Student: The target is a DUF7662 domain-containing protein from Eubacteriales: MGMPKGDKYIGLTRFLEKSNEDKLTLSFAQIESLIGDSLPLSAKVHRAFWSNTKTHSVAYGWMNANYRTIDVDLGNELITFKKS

The starting antibody Fv, with heavy (HC) and light (LC) chains each numbered sequentially, is: VH: EVKLHQSGAELVNPGASVKISCKAPGYTLDDYDYEWVKQRPGHGLEWIGEIDTDEGYINYNEKFKDKATFTADTSSNTAYMQLSSLTSDDSAVYYCAKGGFEYWGQGTTVTVSS VL: DIELTQSPSSMYASLGERVTITCKASQDLDNELNWFQQKPGKSPKTLIYHADDLADGVPSRFSGSGSGQDYSLIISSLEFEDMGIYYCLQLESTVLTFGGGTKLELK

A model of the two together, with the target as the first chain:
Amino acid sequence: MGMPKGDKYIGLTRFLEKSNEDKLTLSFAQIESLIGDSLPLSAKVHRAFWSNTKTHSVAYGWMNANYRTIDVDLGNELITFKKS
Amino acid sequence: EVKLHQSGAELVNPGASVKISCKAPGYTLDDYDYEWVKQRPGHGLEWIGEIDTDEGYINYNEKFKDKATFTADTSSNTAYMQLSSLTSDDSAVYYCAKGGFEYWGQGTTVTVSS
Amino acid sequence: DIELTQSPSSMYASLGERVTITCKASQDLDNELNWFQQKPGKSPKTLIYHADDLADGVPSRFSGSGSGQDYSLIISSLEFEDMGIYYCLQLESTVLTFGGGTKLELK
């Protein structure tokens, strides 16, 4: 029996919950800082890792704060979130 | 071309169990979520459930909760699905998937003899 | 469970034709819908994520549209290699469900 789904990403959730921005962009490094852990390699090479689906544990990080990813820029290592 | 590798075809007697493995290459598919899907010959796709191998979260489709059991070995990047009390209705191709269904295994055919 | 109804269940189309396949949900999906292609004897292949986001390596002739309960997969100009069965999948619920599939055959 493991941790609740998405618990690893709660630092991102907390950050986004406190944000008043309709839209914001975070780097991979900023996200890693917020969660206190490394992103898996899949996050850095596959756009689908950032899909808005709760079948992905990472998606709990932003979806639980009522945000959605709207742009995935792997080349510049940036993710743009928009308030739902 | 990134693919998941599943264990080979199974021919089994009714009432038996089978355990299907799904191995991901760790260097490019190191996310933790595995999905399992059933496809009967000539039928569509049916979601069996998912396992998050880091957090240990498991979610079964209620239809399969007494049929399927998910486990994993994170050190080998391998997920497993055991199917129990097999009947002819369990004869199907079973797939695993990762990356939000972006990457699929090749499928494992299970045939339950009559 | 959320029911997905694909239309048509099968169809014939000519090379170069614009093809539209629909998926209707029993409730609002908030764009949590993916499209897949499956060729005979092969694993499914993801075409579209999140209603309209084209997966890596998928030809630009494929596109997705829709919102709420009504979604479409569009092939702008049919190629021979596009023959197969197309499925939608909803990911809004904790229980994922596939549509019944649409078989696309050359006319």
């Amino acid at each position: 029996m493991g941790m609740p789904k998405g618990d690893k990403y709660i630092g991102l959730t907390r950050f986004l919950e406190k944000s008043n921005e309709d839209k914001l962009t975070l780097s991979f490094a900023q996200i890693e800082s917020l969660i206190g852990d490394s992103l898996p390699l899949s996050a850095k090479v596959h756009r689908a890792f950032w899909s808005n689906t709760k079948t992905h544990s990472v998606a709990y990080g932003w979806m639980n704060a009522n945000y959605r990813t709207i742009d995935v820029d792997l080349g510049n290592e940036l993710i743009t979130f928009k308030k739902s | 071309e990134v693919k998941l590798h599943q264990s080979g075809a199974e021919l089994v007697n009714p009432g038996a169990s089978v355990k299907i493995s799904c191995k991901a290459p760790g260097y490019t598919l190191d996310d933790y979520d595995y999905e399992w899907v059933k496809q009967r010959p000539g039928h569509g796709l049916e979601w069996i459930g998912e396992i998050d191998t880091d957090e240990g979260y498991i979610n079964y489709n209620e239809k399969f909760k007494d049929k399927a059991t998910f486990t994993a070995d994170t050190s080998s990047n391998t997920a497993y699905m055991q199917l129990s009390s097999l009947t002819s209705d369990d004869s199907a191709v079973y797939y695993c998937a990762k990356g939000g269904f972006e990457y699929w295994g090749q499928g494992t055919t299970v045939t339950v003899s009559s | 469970d959320i029911e997905l109804t694909q239309s048509p269940s099968s169809m014939y189309a000519s090379l170069g034709e614009r093809v539209t396949i629909t998926c209707k949900a029993s409730q609002d999906l908030d764009n949590e819908l993916n499209w897949f292609q499956q060729k005979p004897g092969k694993s499914p292949k993801t075409l579209i994520y999140h209603a309209d986001d084209l997966a890596d390596g998928v030809p630009s002739r494929f596109s997705g549209s829709g919102s709420g309960q009504d979604y479409s997969l569009i092939i702008s100009s049919l190629e021979f290699e596009d023959m197969g069965i197309y499925y939608c999948l909803q990911l809004e619920s904790t229980v994922l469900t596939f549509g019944g599939g649409t078989k696309l055959e050359l006319k």

Tutor: All structures and binding effects here are predictions, not measurements, and may be mistaken.

Student: What happens with HC Tyr27Leu/Asp30Tyr?

Tutor: HC Tyr27 grazes target Leu41, while HC Asp30 rests against Pro40 and Leu41 and hydrogen-bonds to Leu41 and Ser42. Predicted affinity is about unchanged, and the starting design remains the reference. The leucine has no stable contact and the new tyrosine only brushes Ser42, so the contacts don't explain this tolerance.

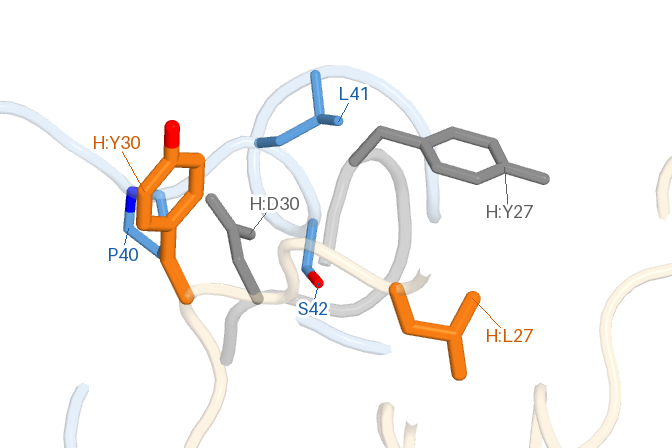
HC Tyr27Leu/Asp30Tyr near target Pro40, Leu41 and Ser42, with old side chains gray, new ones orange and target residues blue. Here and below, any dashes link polar atoms that lie close in one sampled model; the text goes by what most predictions agree on, which may be fewer bonds.

Student: And HC Leu29Asn/Asp31Glu/Tyr32Asn?

Tutor: HC Asp31 lies against target Ser42 and Phe49, with a backbone hydrogen bond to Ser42; the other two hardly reach the target. The predicted effect is neutral, so the reference stays. The glutamate hydrogen-bonds to Ser42 and His56, perhaps offsetting backbone bonds lost at HC Thr28 and Asp30.

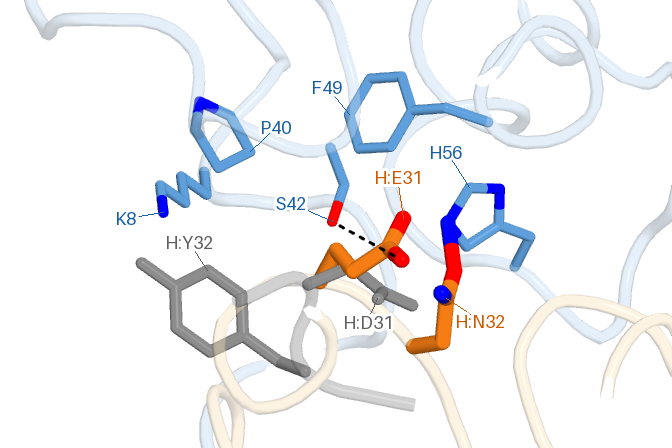
HC Asp31Glu/Tyr32Asn beside target Lys8, Ser42, Phe49 and His56.

Student: What about HC Gly100Asp with LC Tyr49Phe/Leu96Phe?

Tutor: The backbone of HC Gly100 hydrogen-bonds to target His56, LC Tyr49 skims Ser51, and LC Leu96 touches Thr55. The variant scores below the reference and is dropped. It cannot be placed reliably on the target, so its contacts are unknown. Burying a charge at HC 100 is one possible cost.

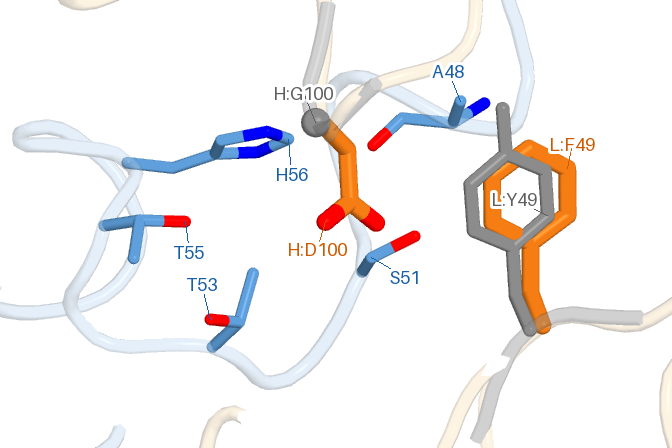
HC Gly100Asp and LC Tyr49Phe, overlaid on the earlier design's pose, near target Ala48, Ser51 and His56.

Student: How does HC Gly100Val with LC Thr94Glu fare?

Tutor: The glycine has that backbone bond to target His56, and LC Thr94 has no lasting contact. This pair is computed to be favorable and becomes the reference. The valine nestles against target Ala48 and His56, and the glutamate lies along Lys54. A compact nonpolar group may fill empty space, though an acid near lysine could also help.

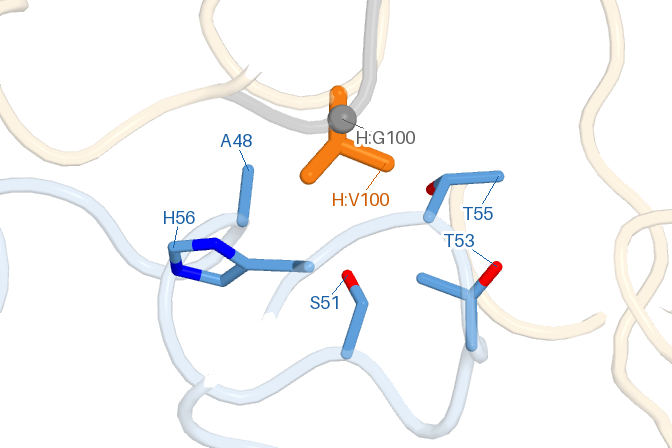
HC Gly100Val among target Ala48, Thr53 and His56.

Student: Next is HC Asp33Glu/Gly99Leu with LC Asp30Asn.

Tutor: HC Asp33 forms a salt bridge with target Lys5, HC Gly99 just reaches Ala48, and LC Asp30 pairs with Arg68. Predicted affinity is much higher, making this the reference. The longer glutamate hydrogen-bonds to target His56 and Ser57, the leucine covers His46, Ala48 and Phe49, and the asparagine still touches Arg68. Added burial and hydrogen bonds plausibly outweigh the lost salt bridges, but no mutation is isolated.

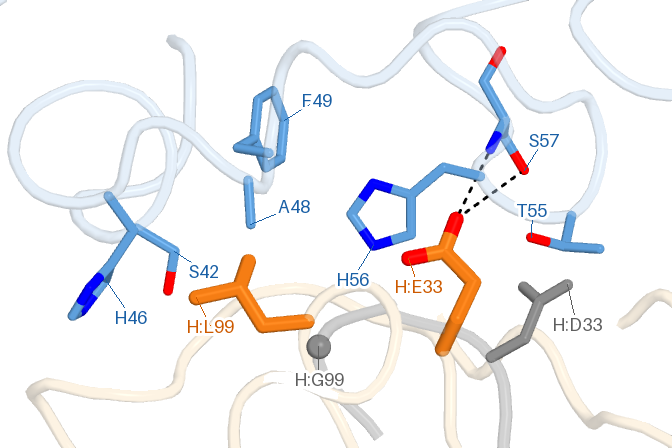
HC Asp33Glu/Gly99Leu with target His46, Ala48, Phe49, His56 and Ser57.

Student: What does HC Asp30Glu with LC Leu91Tyr do?

Tutor: HC Asp30 bonds to target Leu41 and Ser42, and LC Leu91 contacts Thr53, including through a backbone hydrogen bond. The predicted effect is negative, and neither is kept. The glutamate loses the side-chain bonds to Ser42; the tyrosine touches Asn52 and Thr53 without the backbone bond. The larger residues may fit these sites less well.

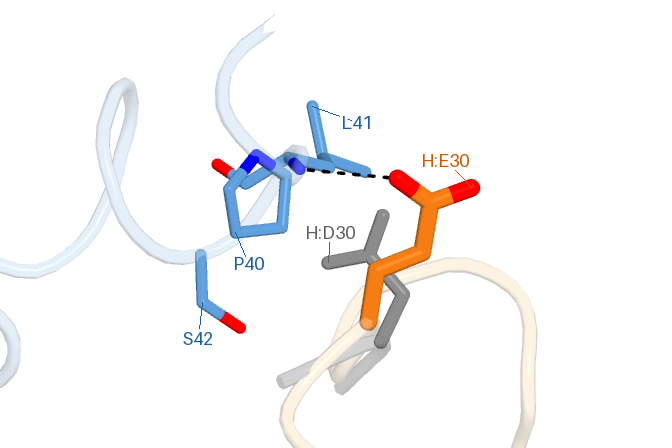
HC Asp30Glu next to target Pro40, Leu41 and Ser42.

Student: And HC Tyr32Leu/Glu50Thr?

Tutor: In this reference, HC Tyr32 hydrogen-bonds to target Lys8 and touches Pro40, while HC Glu50 pairs with Lys5 and touches Thr55. The change is expected to reduce affinity sharply and is discarded. The leucine disengages and the threonine keeps only Thr55. Leaving both lysines without these partners is the likely cost.

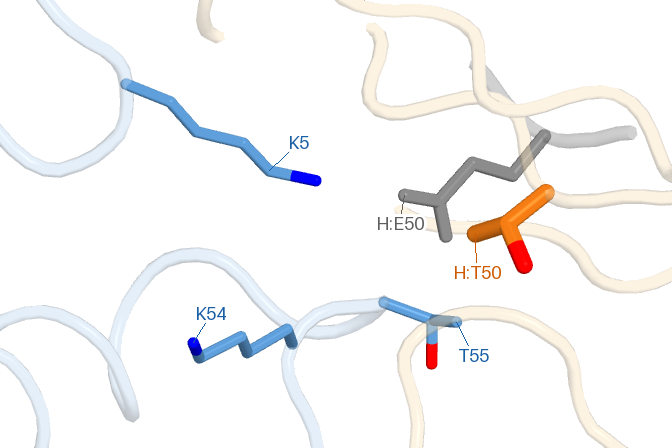
HC Glu50Thr near target Lys5 and Thr55.

Student: How about HC Thr28Phe with LC Asp53Glu?

Tutor: HC Thr28 makes a backbone hydrogen bond to target His46, and LC Asp53 a salt bridge with Arg47. Predicted affinity is lower, so the reference holds. The glutamate preserves the bridge, but the phenylalanine has no firm contact and nearby HC Asp30 loses bonds to Ser42. That suggests a disturbed first heavy-chain loop.

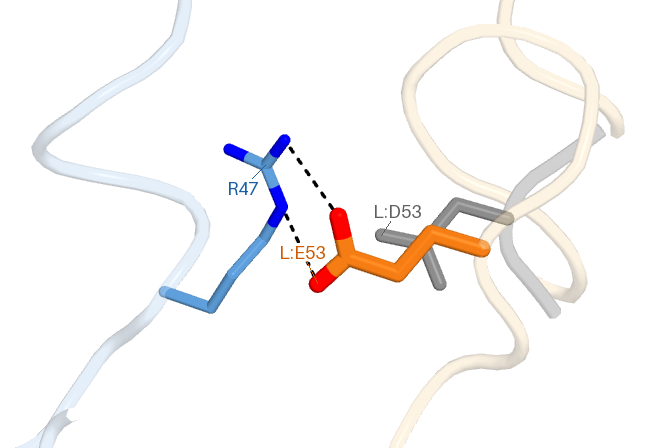
LC Asp53Glu beside target Arg47.

Student: What comes of HC Tyr32Lys with LC Glu92Asp?

Tutor: The tyrosine contacts target Lys8 and Pro40, and LC Glu92 pairs with Arg68. This variant scores far below the reference and is set aside. Neither replacement holds a contact. Lysine may be repelled by target Lys8, and aspartate is probably too short for Arg68.

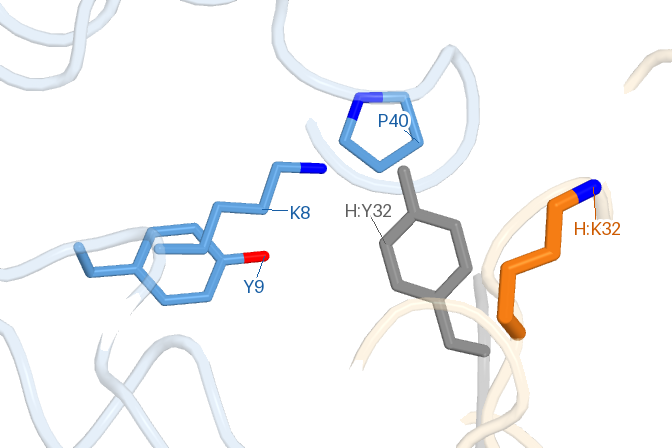
HC Tyr32Lys near target Lys8, Tyr9 and Pro40.

Student: Then HC Glu102Phe with LC Ala55Glu/Leu91Gly?

Tutor: HC Glu102 touches target Ala48, LC Ala55 grazes Arg47, and LC Leu91 sits on Thr53. The score is level with the reference, which stays. The phenylalanine moves onto His46, the new glutamate only skims Arg47, and the glycine bonds backbone to backbone with Lys54. These exchanges may roughly cancel.

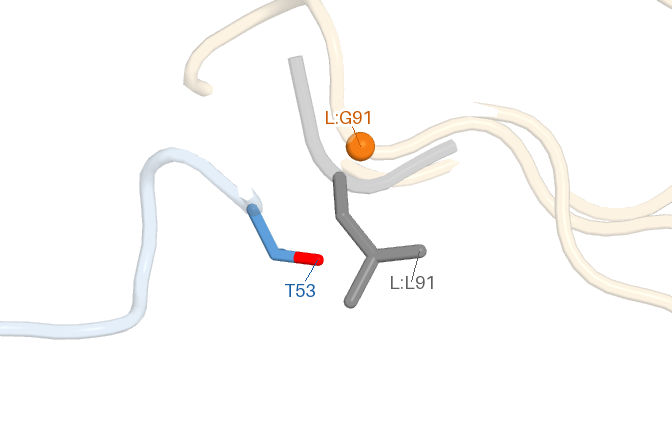
LC Leu91Gly at target Thr53.

Student: And LC Ala55Glu/Leu91Gly/Val95Thr?

Tutor: The alanine and leucine start as before, and LC Val95 has no regular target contact. The set is computed to be unfavorable and is dropped. The glycine again bonds to target Lys54, while the glutamate and threonine engage nothing. Lost packing on Thr53 may go uncompensated here, though the contacts don't clearly explain the difference from the previous round.

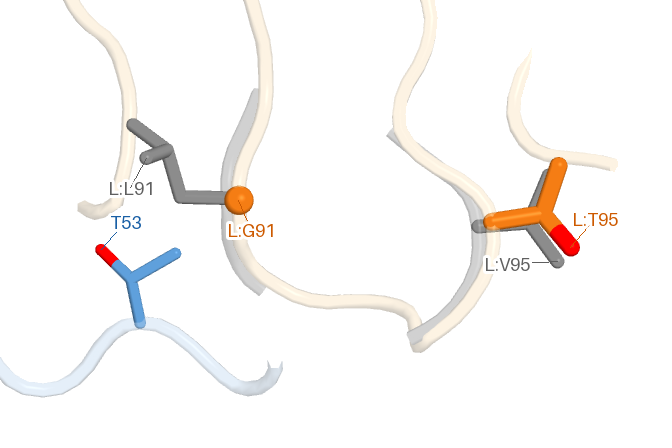
LC Leu91Gly/Val95Thr with target Thr53.

Student: What about HC Ile58Thr with LC Ala55Glu?

Tutor: HC Ile58 has no consistent target contact, and LC Ala55 lies at the edge of Arg47. The pair is expected to enhance affinity and becomes the reference. LC Glu55 and HC Glu102 now form salt bridges with target Arg47, while LC Asp53 loses its own. Better charge pairing may be responsible, but LC Glu55 made no bridge in its earlier combinations, and HC Thr58, though still out of contact, could act indirectly.

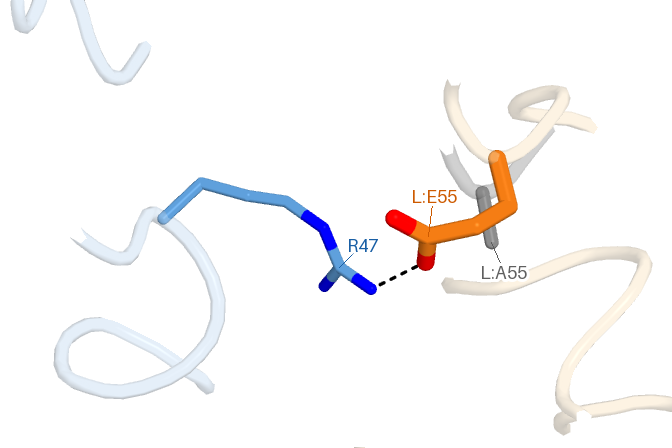
LC Ala55Glu beside target Arg47.

Student: How does HC Asp30Leu/Tyr57Val/Val100Trp compare?

Tutor: HC Asp30 bonds to target Leu41 and Ser42. HC Tyr57 hydrogen-bonds to the Met3 backbone and lies on Pro4 and Lys5, and HC Val100 now touches Ser51, Thr53 and His56. The predicted effect is strongly negative, so nothing carries forward. The leucine only brushes Ser42, the new valine keeps just Lys5, and the tryptophan contacts Phe49, Thr53 and His56. Lost hydrogen bonds and crowding could both contribute.

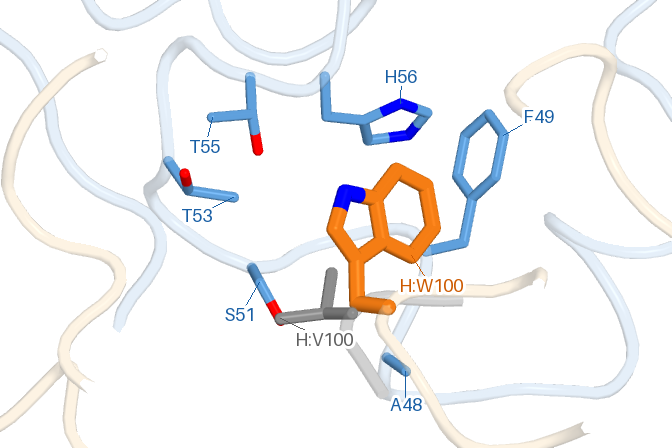
HC Val100Trp among target Phe49, Ser51, Thr53 and His56.

Student: And HC Tyr57Phe/Leu99Pro with LC Tyr49Val?

Tutor: HC Tyr57 spans target Met3 to Lys5, HC Leu99 covers Ser42, His46, Ala48 and Phe49, and LC Tyr49 leans on Arg47. Predicted affinity hardly moves, and the reference stands. The phenylalanine retains Lys5, the proline shifts to His56, and the valine touches Arg47 and Ala48. New packing may compensate, so neither the tyrosine hydroxyl nor the leucine looks indispensable.

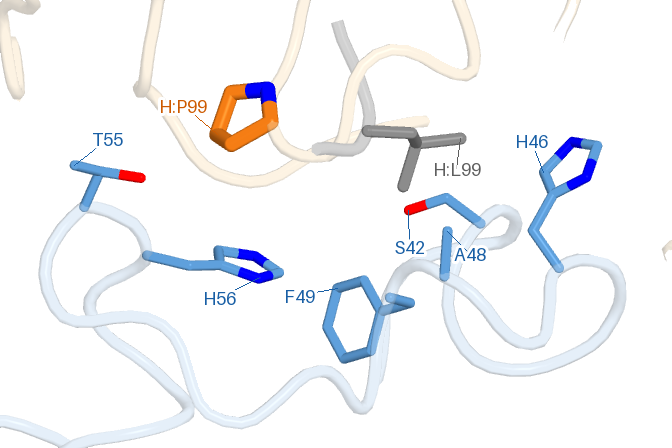
HC Leu99Pro near target His46, Ala48, Phe49 and His56.

Student: What happens with HC Asp31Ser/Glu33Thr/Leu99Gln?

Tutor: HC Asp31 bonds to target Ser42 and touches Phe49, HC Glu33 engages His56 and Ser57, and HC Leu99 covers the patch around Phe49. This is computed to be highly unfavorable and is discarded. The serine scarcely reaches Ser42, the threonine bonds only to His56, and the glutamine keeps just Ser42 and Phe49. Removing these acids while placing a polar amide on a partly nonpolar patch probably weakens the central interface.

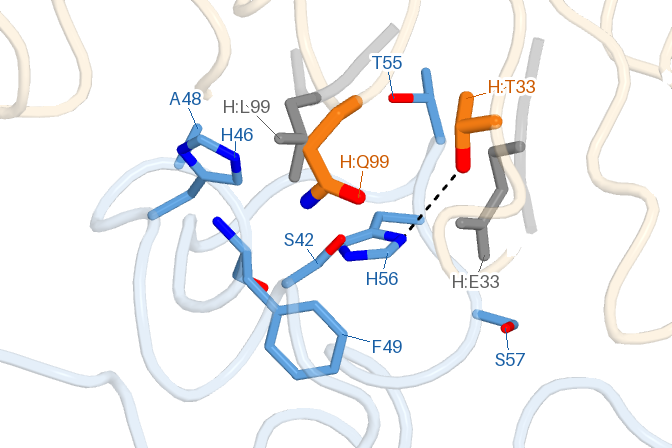
HC Glu33Thr/Leu99Gln with target Ser42, Phe49, His56 and Ser57.

Student: How about HC Tyr32Asp/Tyr57Met?

Tutor: HC Tyr32 hydrogen-bonds to target Lys8, and HC Tyr57 lies along Met3, Pro4 and Lys5. The pair scores below the reference and is not kept. The aspartate gains a salt bridge with Lys8, but the methionine only grazes Met3 and Lys5, and backbone bonds from HC Thr28 and Asp31 vanish. The bridge apparently cannot make up for losing the rings.

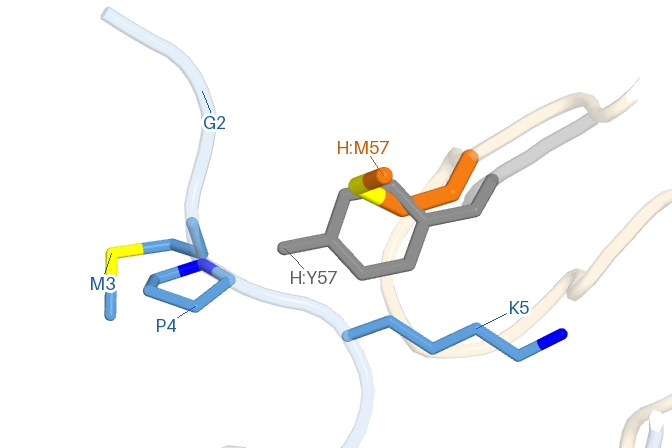
HC Tyr57Met beside target Met3, Pro4 and Lys5.

Student: And HC Asp30Asn/Phe101Pro?

Tutor: HC Asp30 has its bonds to target Leu41 and Ser42, while HC Phe101 makes no sustained target contact. Predicted affinity is far lower, and the reference remains. The asparagine keeps only Pro40, the proline touches Ser42 and His46, and HC Thr28 loses its backbone bonds. Since tyrosine was tolerated at HC 30 in the starting design, reshaping of the third heavy-chain loop by proline may matter as much as the lost acid.

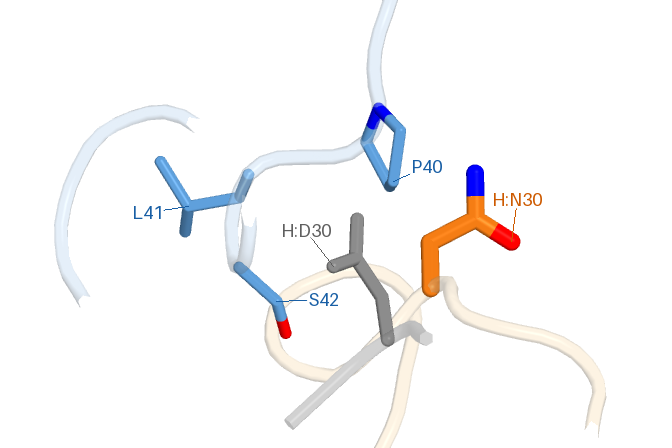
HC Asp30Asn near target Pro40, Leu41 and Ser42.

Student: What does HC Asp54Gln with LC Glu92Asp do?

Tutor: HC Asp54 forms a salt bridge with target Lys8, and LC Glu92 one with Arg68. The change is expected to reduce affinity and is dropped. Both replacements only brush their former partners, and the Arg47 bridges from HC Glu102 and LC Glu55 disappear too. Both charge and reach seem to count.

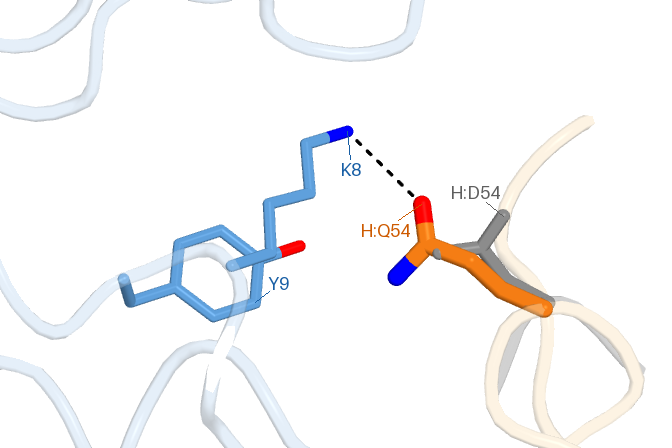
HC Asp54Gln beside target Lys8 and Tyr9.

Student: Which design is best overall?

Tutor: The reference carrying HC Asp33Glu/Ile58Thr/Gly99Leu/Gly100Val and LC Asp30Asn/Ala55Glu/Thr94Glu. It has a confidently modelled interface and scores far above the start.

Its sequence is: VH: EVKLHQSGAELVNPGASVKISCKAPGYTLDDYEYEWVKQRPGHGLEWIGEIDTDEGYTNYNEKFKDKATFTADTSSNTAYMQLSSLTSDDSAVYYCAKLVFEYWGQGTTVTVSS VL: DIELTQSPSSMYASLGERVTITCKASQDLNNELNWFQQKPGKSPKTLIYHADDLEDGVPSRFSGSGSGQDYSLIISSLEFEDMGIYYCLQLESEVLTFGGGTKLELK

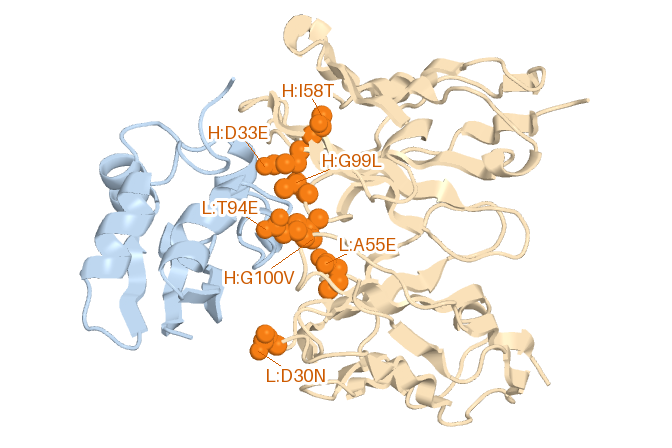
The whole final complex, with the target pale blue, the binder pale orange and side chains that differ from the start as orange spheres.

Student: What does this target want from a binder?

Tutor: The predictions favor acids facing its basic residues: HC Glu50 for target Lys5, HC Asp54 for Lys8, HC Glu102 and LC Glu55 for Arg47, and LC Glu32 and Glu92 for Arg68. They also favor hydrogen-bond acceptors, with HC Asp30 and Asp31 at target Ser42 and HC Glu33 at Ser57.

In the center, they favor modest nonpolar side chains, HC Leu99 over target Ala48 and Phe49 and HC Val100 against Thr53 and His56. Toward the target's N-terminus, they favor an aromatic ring at HC 57 and, in the later designs, tyrosine at HC 32.

They argue against aspartate or tryptophan at HC 100, glutamine at HC 99, a positive charge facing target Lys8, shortening LC Glu92, and removing the acids at HC 50 or 54. Every mutation comes in combination, so these preferences for single positions remain inferences.